Interviewer: The target is the Fe2OG dioxygenase domain of leucoanthocyanidin dioxygenase 1 from Oryza sativa subsp. indica: LLLQLKINYYPRCPRPDLAVGVEAHTDVSALSFILHNGVPGLQVHHAGSWVTARPEPGTIVVHVGDALEILTNGRYTSVLHRGLVSRDAVRLSWVVFCEP

The starting design is a 77-residue minibinder: GISVTVEPGSILIVVTDADEDDISLAFSADDDDKELKLTIKAGDQKLILKFPEDGKDPDDFKDSVEFVSDDVPVKVN

Here is the predicted structure of the unmutated complex.
């Protein structure tokens, strides 16, 4: 059994409009569970535009990854997402990658 | 077992060679202390990470995370 947890640190950035914390990508996992420290910055690509996933208290974001898209023959599609930085706050994310 | 690799902007934790019944992952928040805590158990190993309060501006990320562990190897890159 393989379990991976990645904890990402995004320091404050004076010009967040000129910087990217993590470039747009999909996860190779089956599912990814993303926890947050309440600072906005996670965006998902939906219908041709980038939408901010609001960090509501007590919530976990769940993304479909590449493996589940393949296993389901595209019924569930992998989520293209990116991580932005913030001027006023440090952003932390904890990602649990679940493999099929 | 549990292994930890620390990078300048991230921490990677890998759990290998464990029965699924012997693994637990718990994430908790204490409203009184406003502290985020991650507890990972795998077999006899236990790893606790404590993260600073939201809005803190630490000098260095790796110095702002408190590790409490028994026999978990930690690699710092």
């Amino acid at each position: 059994l393989l379990l991976q947890l990645k904890i990402n640190y995004y320091p404050r950035c004076p010009r967040p409009d000129l910087a990217v914390g993590v470039e747009a990508h999909t996860d190779v996992s089956a599912l990814s569970f993303i926890l947050h420290n309440g600072v906005p910055g996670l965006q998902v690509h939906h219908a041709g535009s980038w939408v901010t996933a609001r960090p509501e208290p007590g919530t976990i974001v769940v993304h479909v990854g590449d493996a589940l898209e393949i296993l389901t023959n595209g019924r569930y599609t992998s989520v293209l997402h990116r991580g932005l930085v913030s001027r006023d706050a440090v952003r932390l994310s904890w990602v649990v990658f679940c493999e099929p | 077992g549990i292994s930890v690799t620390v990078e300048p902007g991230s921490i990677l934790i890998v759990v290998t060679d464990a029965d699924e019944d012997d693994i637990s992952l718990a994430f908790s928040a204490d409203d009184d202390d406003k502290e985020l805590k991650l507890t990972i158990k795998a077999g006899d190993q236990k790893l606790i990470l404590k993260f600073p309060e939201d809005g803190k501006d630490p000098d260095d990320f790796k110095d702002s995370v408190e590790f409490v562990s028994d026999d978990v190897p930690v690699k710092v890159n």

How does it sit?

Designer: Binder Gly9, Ile11, Ile13 and Val15 form backbone hydrogen bonds along a target strand, at Tyr9, Ile7, Leu5 and Leu3. Binder Phe27, Phe51 and Phe61 cover neighboring hydrophobic side chains. These structures and all the outcomes are computed, with nothing measured experimentally.

Interviewer: What does the binder mutation D57E do?

Designer: Asp57, in a loop, forms a salt bridge with target Arg12. The mutant scores about level with the start, which remains the baseline, our best design so far. Glutamate keeps the bridge and reaches target Val90, but binder Leu36, Pro58 and Phe61 lose some packing.

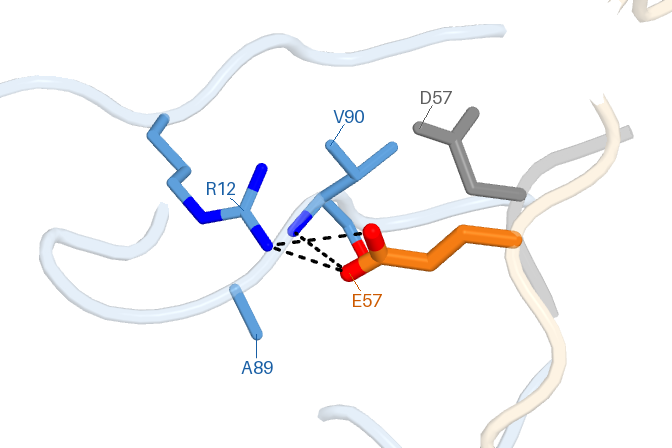
D57E near target Arg12, Ala89 and Val90, with the old binder laid onto the new pose, the old side chain gray, the new orange and target residues blue. In every panel, a dashed line is a polar contact in that particular model; the text counts only contacts that most of the models share.

Interviewer: And F61L/P73E?

Designer: Both sit in loops: Phe61 rests against target Tyr9 and Leu92, while Pro73 has no consistent partner. The pair scores below the baseline, with no reliable pose to show which mutation matters.

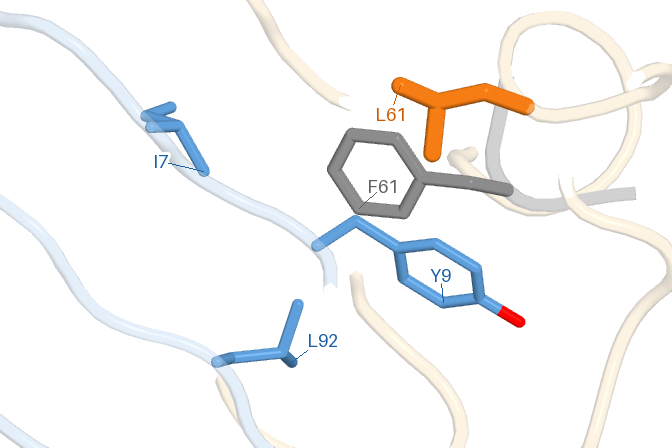
F61L beside target Ile7, Tyr9 and Leu92.

Interviewer: What about F61L alone?

Designer: This removes the same ring and keeps Pro73. It too scores below the baseline, its placement uncertain. F61L therefore suffices for a loss, perhaps because leucine covers less of the patch.

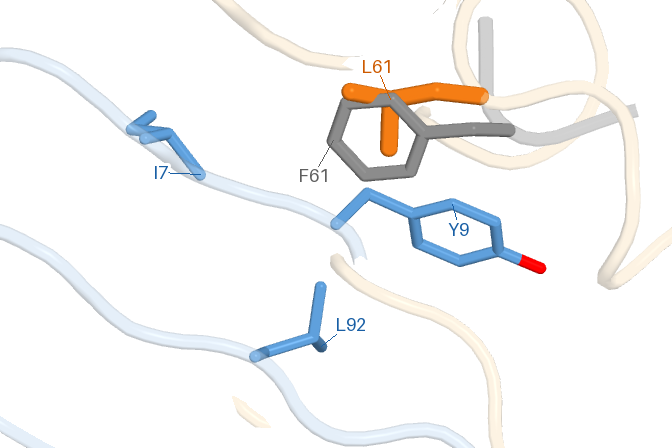
F61L alone, with target Ile7, Tyr9 and Leu92.

Interviewer: How does D17M fare?

Designer: Loop residue Asp17 only grazes target Leu1. Methionine scores below the baseline and yields no dependable pose, so the contacts offer no explanation.

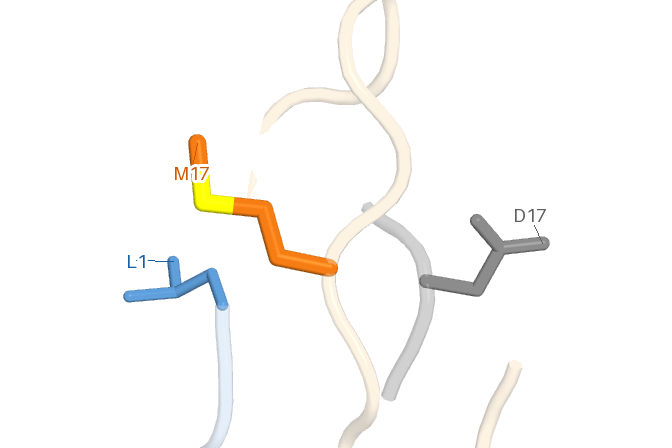
D17M laid onto the earlier pose, near target Leu1.

Interviewer: And L25T?

Designer: Leu25, on the binder's third strand, lightly touches target Leu5 and Val96. The score falls below the baseline. The pose is uncertain, but a smaller, polar side chain plausibly suits those greasy neighbors less well.

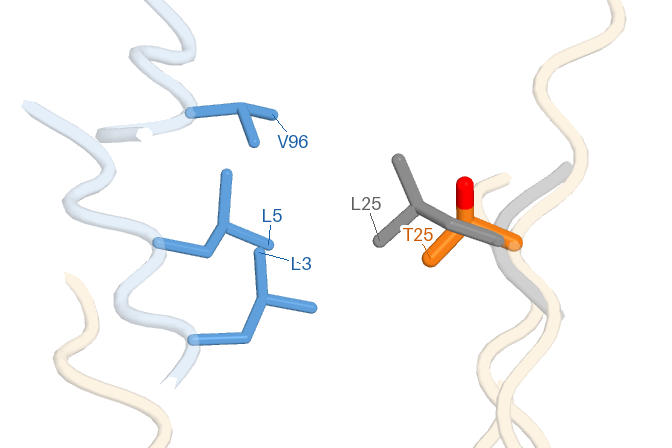
L25T on the earlier pose, with target Leu3, Leu5 and Val96.

Interviewer: What about L25R/D57W?

Designer: That replaces the same leucine and the aspartate paired with target Arg12. It scores below the baseline and cannot be placed reliably. Adding charge near hydrophobic residues could hurt, as could removing the salt bridge.

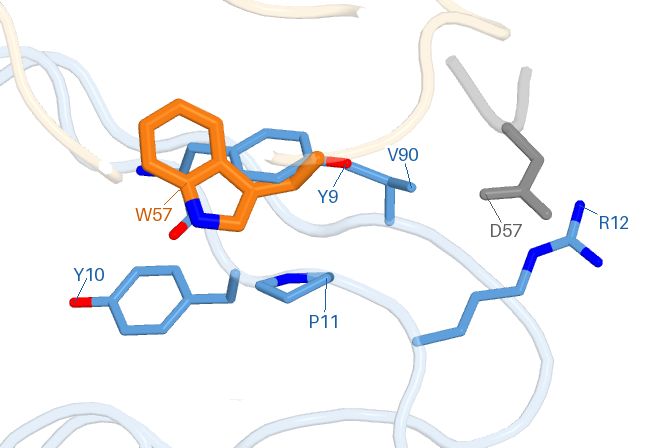
D57W on the earlier pose, with target Tyr9, Tyr10, Pro11, Arg12 and Val90.

Interviewer: And F61M?

Designer: A flexible chain replaces the ring against target Tyr9 and Leu92. This mutant scores below the baseline, without a trustworthy pose. As with leucine, hydrophobicity alone seems insufficient.

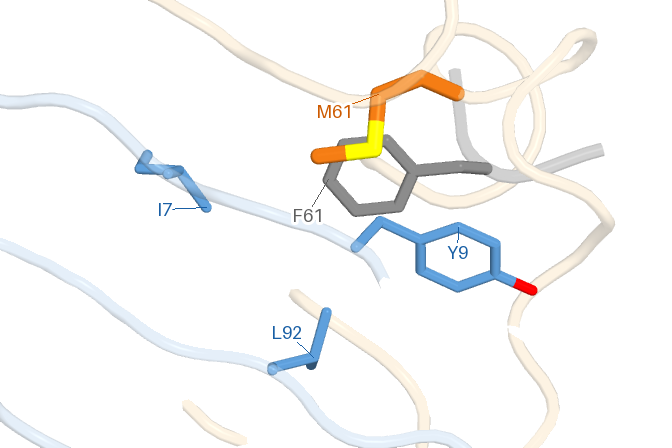
F61M beside target Ile7, Tyr9 and Leu92.

Interviewer: What happens with K56Q?

Designer: Loop residue Lys56 brushes target Arg12 and Val90. Glutamine puts the score below the baseline. No clear pose emerges, and such faint contacts do not explain the loss.

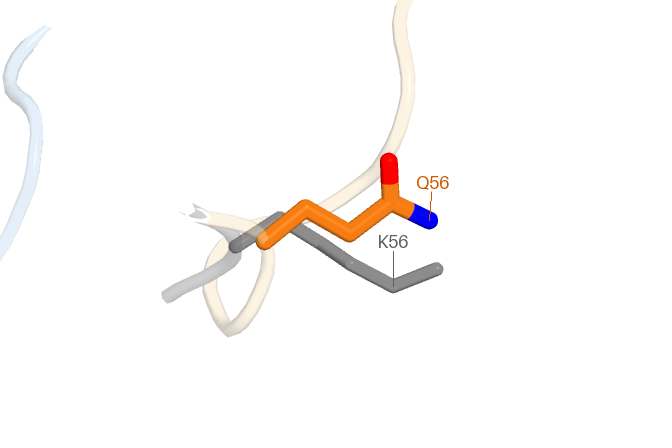
K56Q on the earlier pose, with no target residue close enough to draw.

Interviewer: And A18K/E20L?

Designer: Both loop residues skim target Leu1. Together the mutations score below the baseline, leaving the placement and the cause unclear.

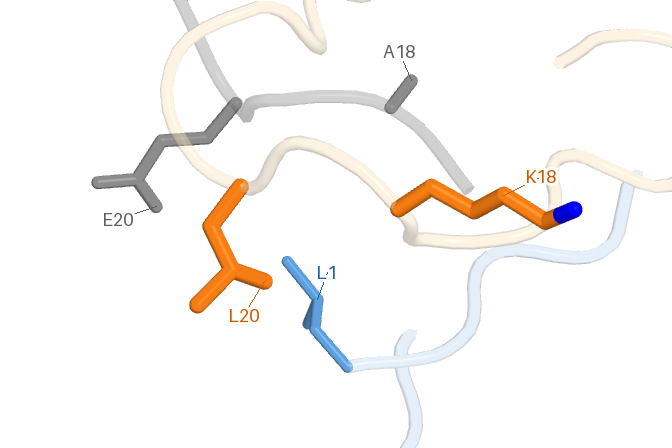
A18K/E20L near target Leu1.

Interviewer: What does G9L do?

Designer: Gly9, in a loop, hydrogen-bonds to the backbone of target Tyr9. Leucine scores above the baseline and is carried forward. It keeps that bond and lies against target Tyr9 and Pro11, probably covering surface that glycine leaves bare.

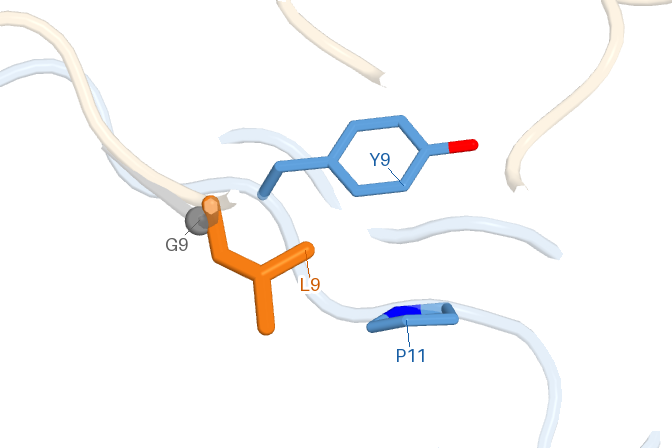
G9L beside target Tyr9 and Pro11.

Interviewer: And L36K?

Designer: Leu36, on the fourth strand, now leans on target Trp94. The mutant scores above the baseline and replaces it. Lysine retains that contact, while binder Pro58 gains a backbone hydrogen bond to target Tyr9. Lysine's hydrocarbon stem may cover the ring while its charged tip stays in water.

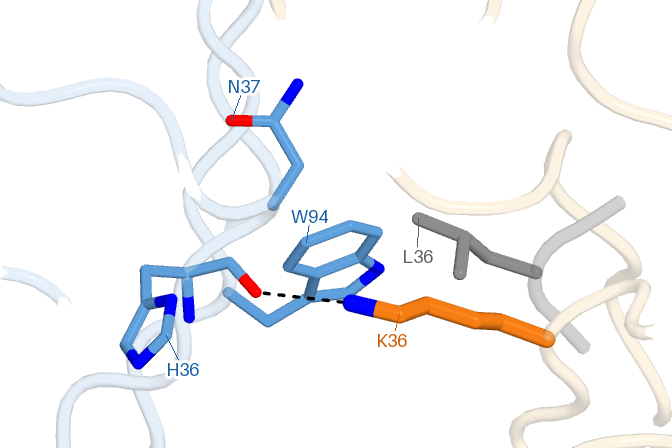
L36K with target His36, Asn37 and Trp94.

Interviewer: How about I13T?

Designer: Ile13, on the second strand, meets target Leu5 through both backbone and side chain. Threonine scores far below the baseline, with no reliable pose. Both amino acids suit strands, so the likelier problem is a smaller, polar group amid hydrophobic ones.

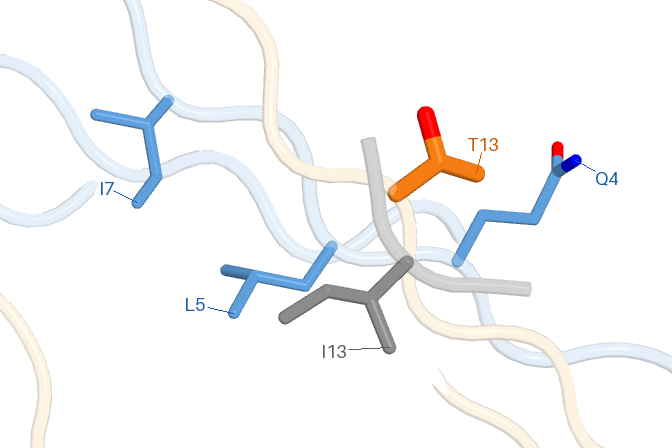
I13T with target Gln4, Leu5 and Ile7.

Interviewer: And F61Y?

Designer: This adds a hydroxyl to the ring touching target Tyr9 and Leu92. It scores below the baseline. The pose shifts, and the ring keeps only target Tyr9. Binder Phe51 gains target Leu35, but binder Phe27 and Leu38 lose their packing. The site may not accommodate the hydroxyl.

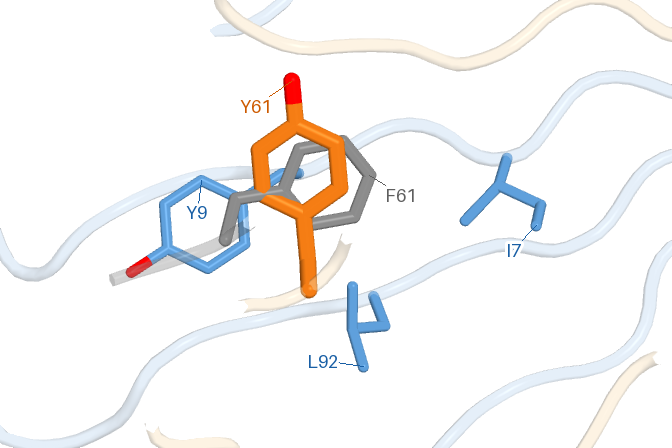
F61Y beside target Ile7, Tyr9 and Leu92.

Interviewer: What about P58L/F61L?

Designer: Pro58 touches and hydrogen-bonds to target Tyr9, which Phe61 also covers along with target Leu92. The score drops far below the baseline. Leu58 hardly reaches that tyrosine, and Leu61 moves to target Ile7, where binder Leu49 replaces Phe51. Binder Asp57 also loses its salt bridge. Removing the ring probably contributes, but the share due to P58L is unknown.

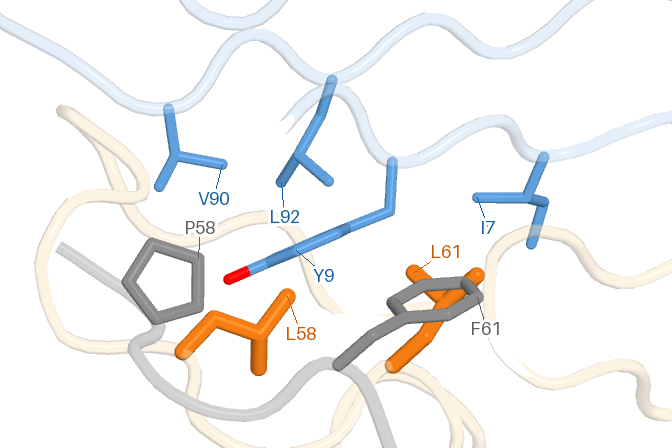
P58L/F61L with target Ile7, Tyr9, Val90 and Leu92.

Interviewer: And S10L/V14Y?

Designer: On the second strand, Ser10 contacts target Lys6 and Val14 contacts target Gln4. The pair scores below the baseline. Leu10 keeps its partner, but Tyr14 meets target Leu2 in a shifted pose. Binder Ile11 now pairs with target Leu5 instead of Ile7, and binder Leu9 loses target Tyr9. The strand appears to slip out of register, though neither mutation can be singled out.

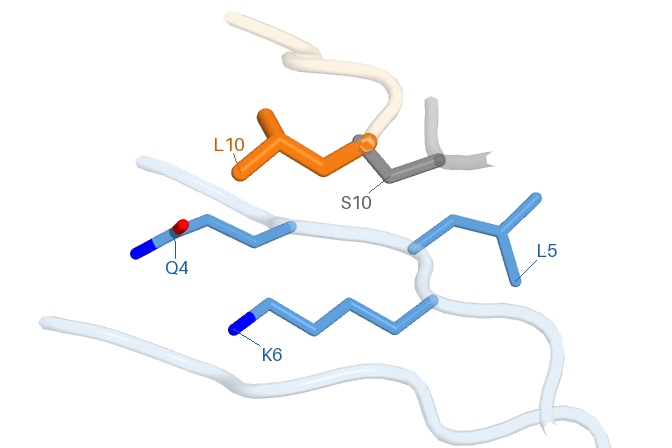
S10L with target Gln4, Leu5 and Lys6, the old binder laid onto the new pose.

Interviewer: What does I23W/G55F do?

Designer: Ile23, on the third strand, grazes target Leu1 and Leu3, while loop residue Gly55 has no steady contact in this baseline. The mutant scores above it, and both mutations are kept. Trp23 lies against target Leu2 and Leu3. Phe55 covers target Tyr9, Val90 and Leu92, and its backbone bonds to target Arg12. That arginine's salt bridge passes from binder Asp57 to Asp54, and binder Pro58 loses its hydrogen bond. Added hydrophobic coverage probably helps, through either ring or both.

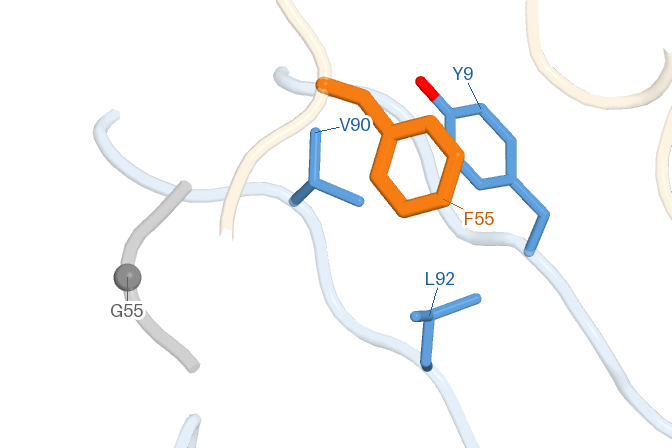
G55F with target Tyr9, Val90 and Leu92, the old binder laid onto the new pose.

Interviewer: And P58S?

Designer: Pro58 now rests on target Pro11. Serine scores above the baseline and is carried forward. It has no consistent target contact, but the bridge to target Arg12 returns from binder Asp54 to Asp57. Removing proline's constraint may let the loop settle more comfortably.

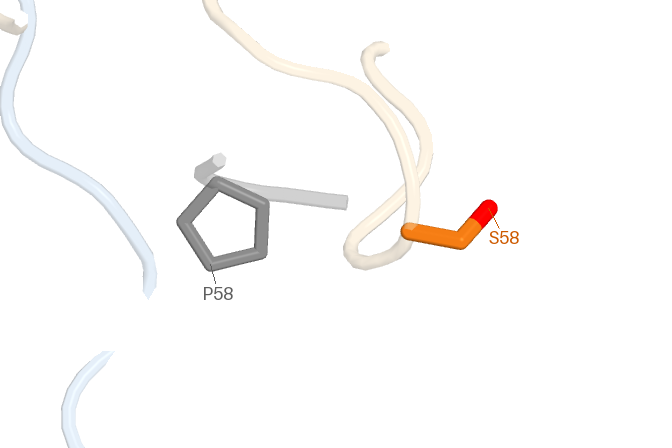
P58S, the old binder laid onto the new pose, with no target residue close enough to draw.

Interviewer: How about L9Y?

Designer: Binder Leu9 pairs with the backbone of target Tyr9 and covers that residue and target Pro11. The score is essentially unchanged, so leucine stays. Tyrosine makes the same contacts, suggesting either side chain supplies enough cover.

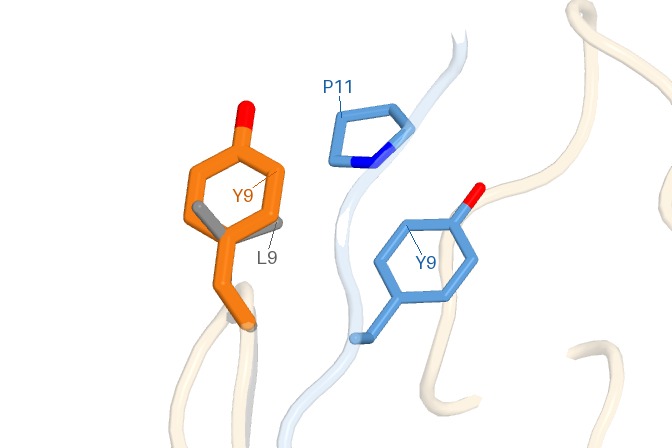
Binder L9Y beside target Tyr9 and Pro11.

Interviewer: And F51L?

Designer: Phe51, on the fifth strand, spans target Ile7, Leu92 and Trp94. Leucine scores far below the baseline. It keeps target Ile7 and Trp94 but loses Leu92, while binder Leu49 also reaches Ile7. The broad ring seems necessary to fill this space.

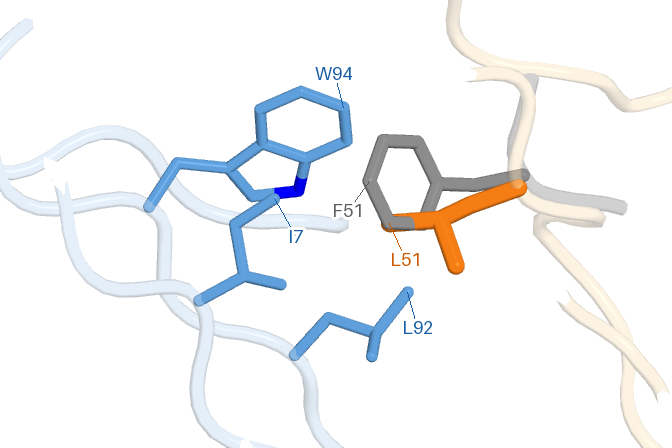
F51L with target Ile7, Leu92 and Trp94.

Interviewer: Which design is best overall?

Designer: The one carrying G9L/I23W/L36K/G55F/P58S, which scores far above the start and has a confidently predicted interface: GISVTVEPLSILIVVTDADEDDWSLAFSADDDDKEKKLTIKAGDQKLILKFPEDFKDSDDFKDSVEFVSDDVPVKVN

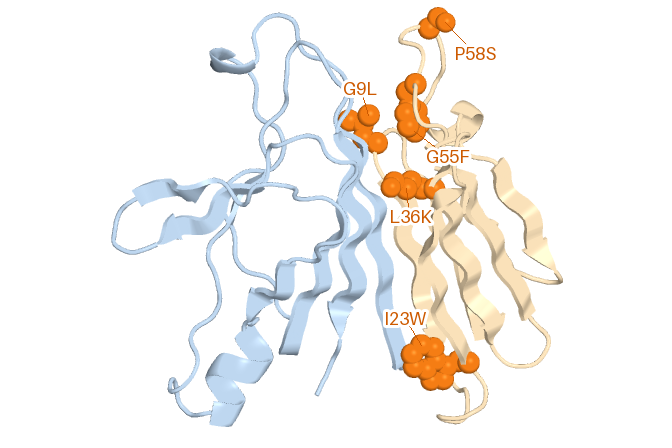
The whole final complex, target pale blue and binder pale orange, with side chains that differ from the start as orange spheres.

Interviewer: What does this target want from a binder?

Designer: The predictions favor a strand paired in register with target Leu3 through Tyr9, using binder positions 9, 11, 13 and 15, with leucine or tyrosine at 9 and isoleucine at 13. Beside it, binder Phe27, Phe51, Phe55 and Phe61 cover the hydrophobic face around target Ile7, Tyr9, Leu92 and Trp94. The case for phenylalanine is clearest at 51 and 61. Phe55 arrives only together with Trp23, which is not among the final design's steady contacts.

They also favor leucine at binder position 25, lysine at 36, serine at 58 and an acidic loop residue near target Arg12. They disfavor polar replacements at 13 or 25, leucine at 51, replacing or hydroxylating the ring at 61, and enlarging 10 and 14 together.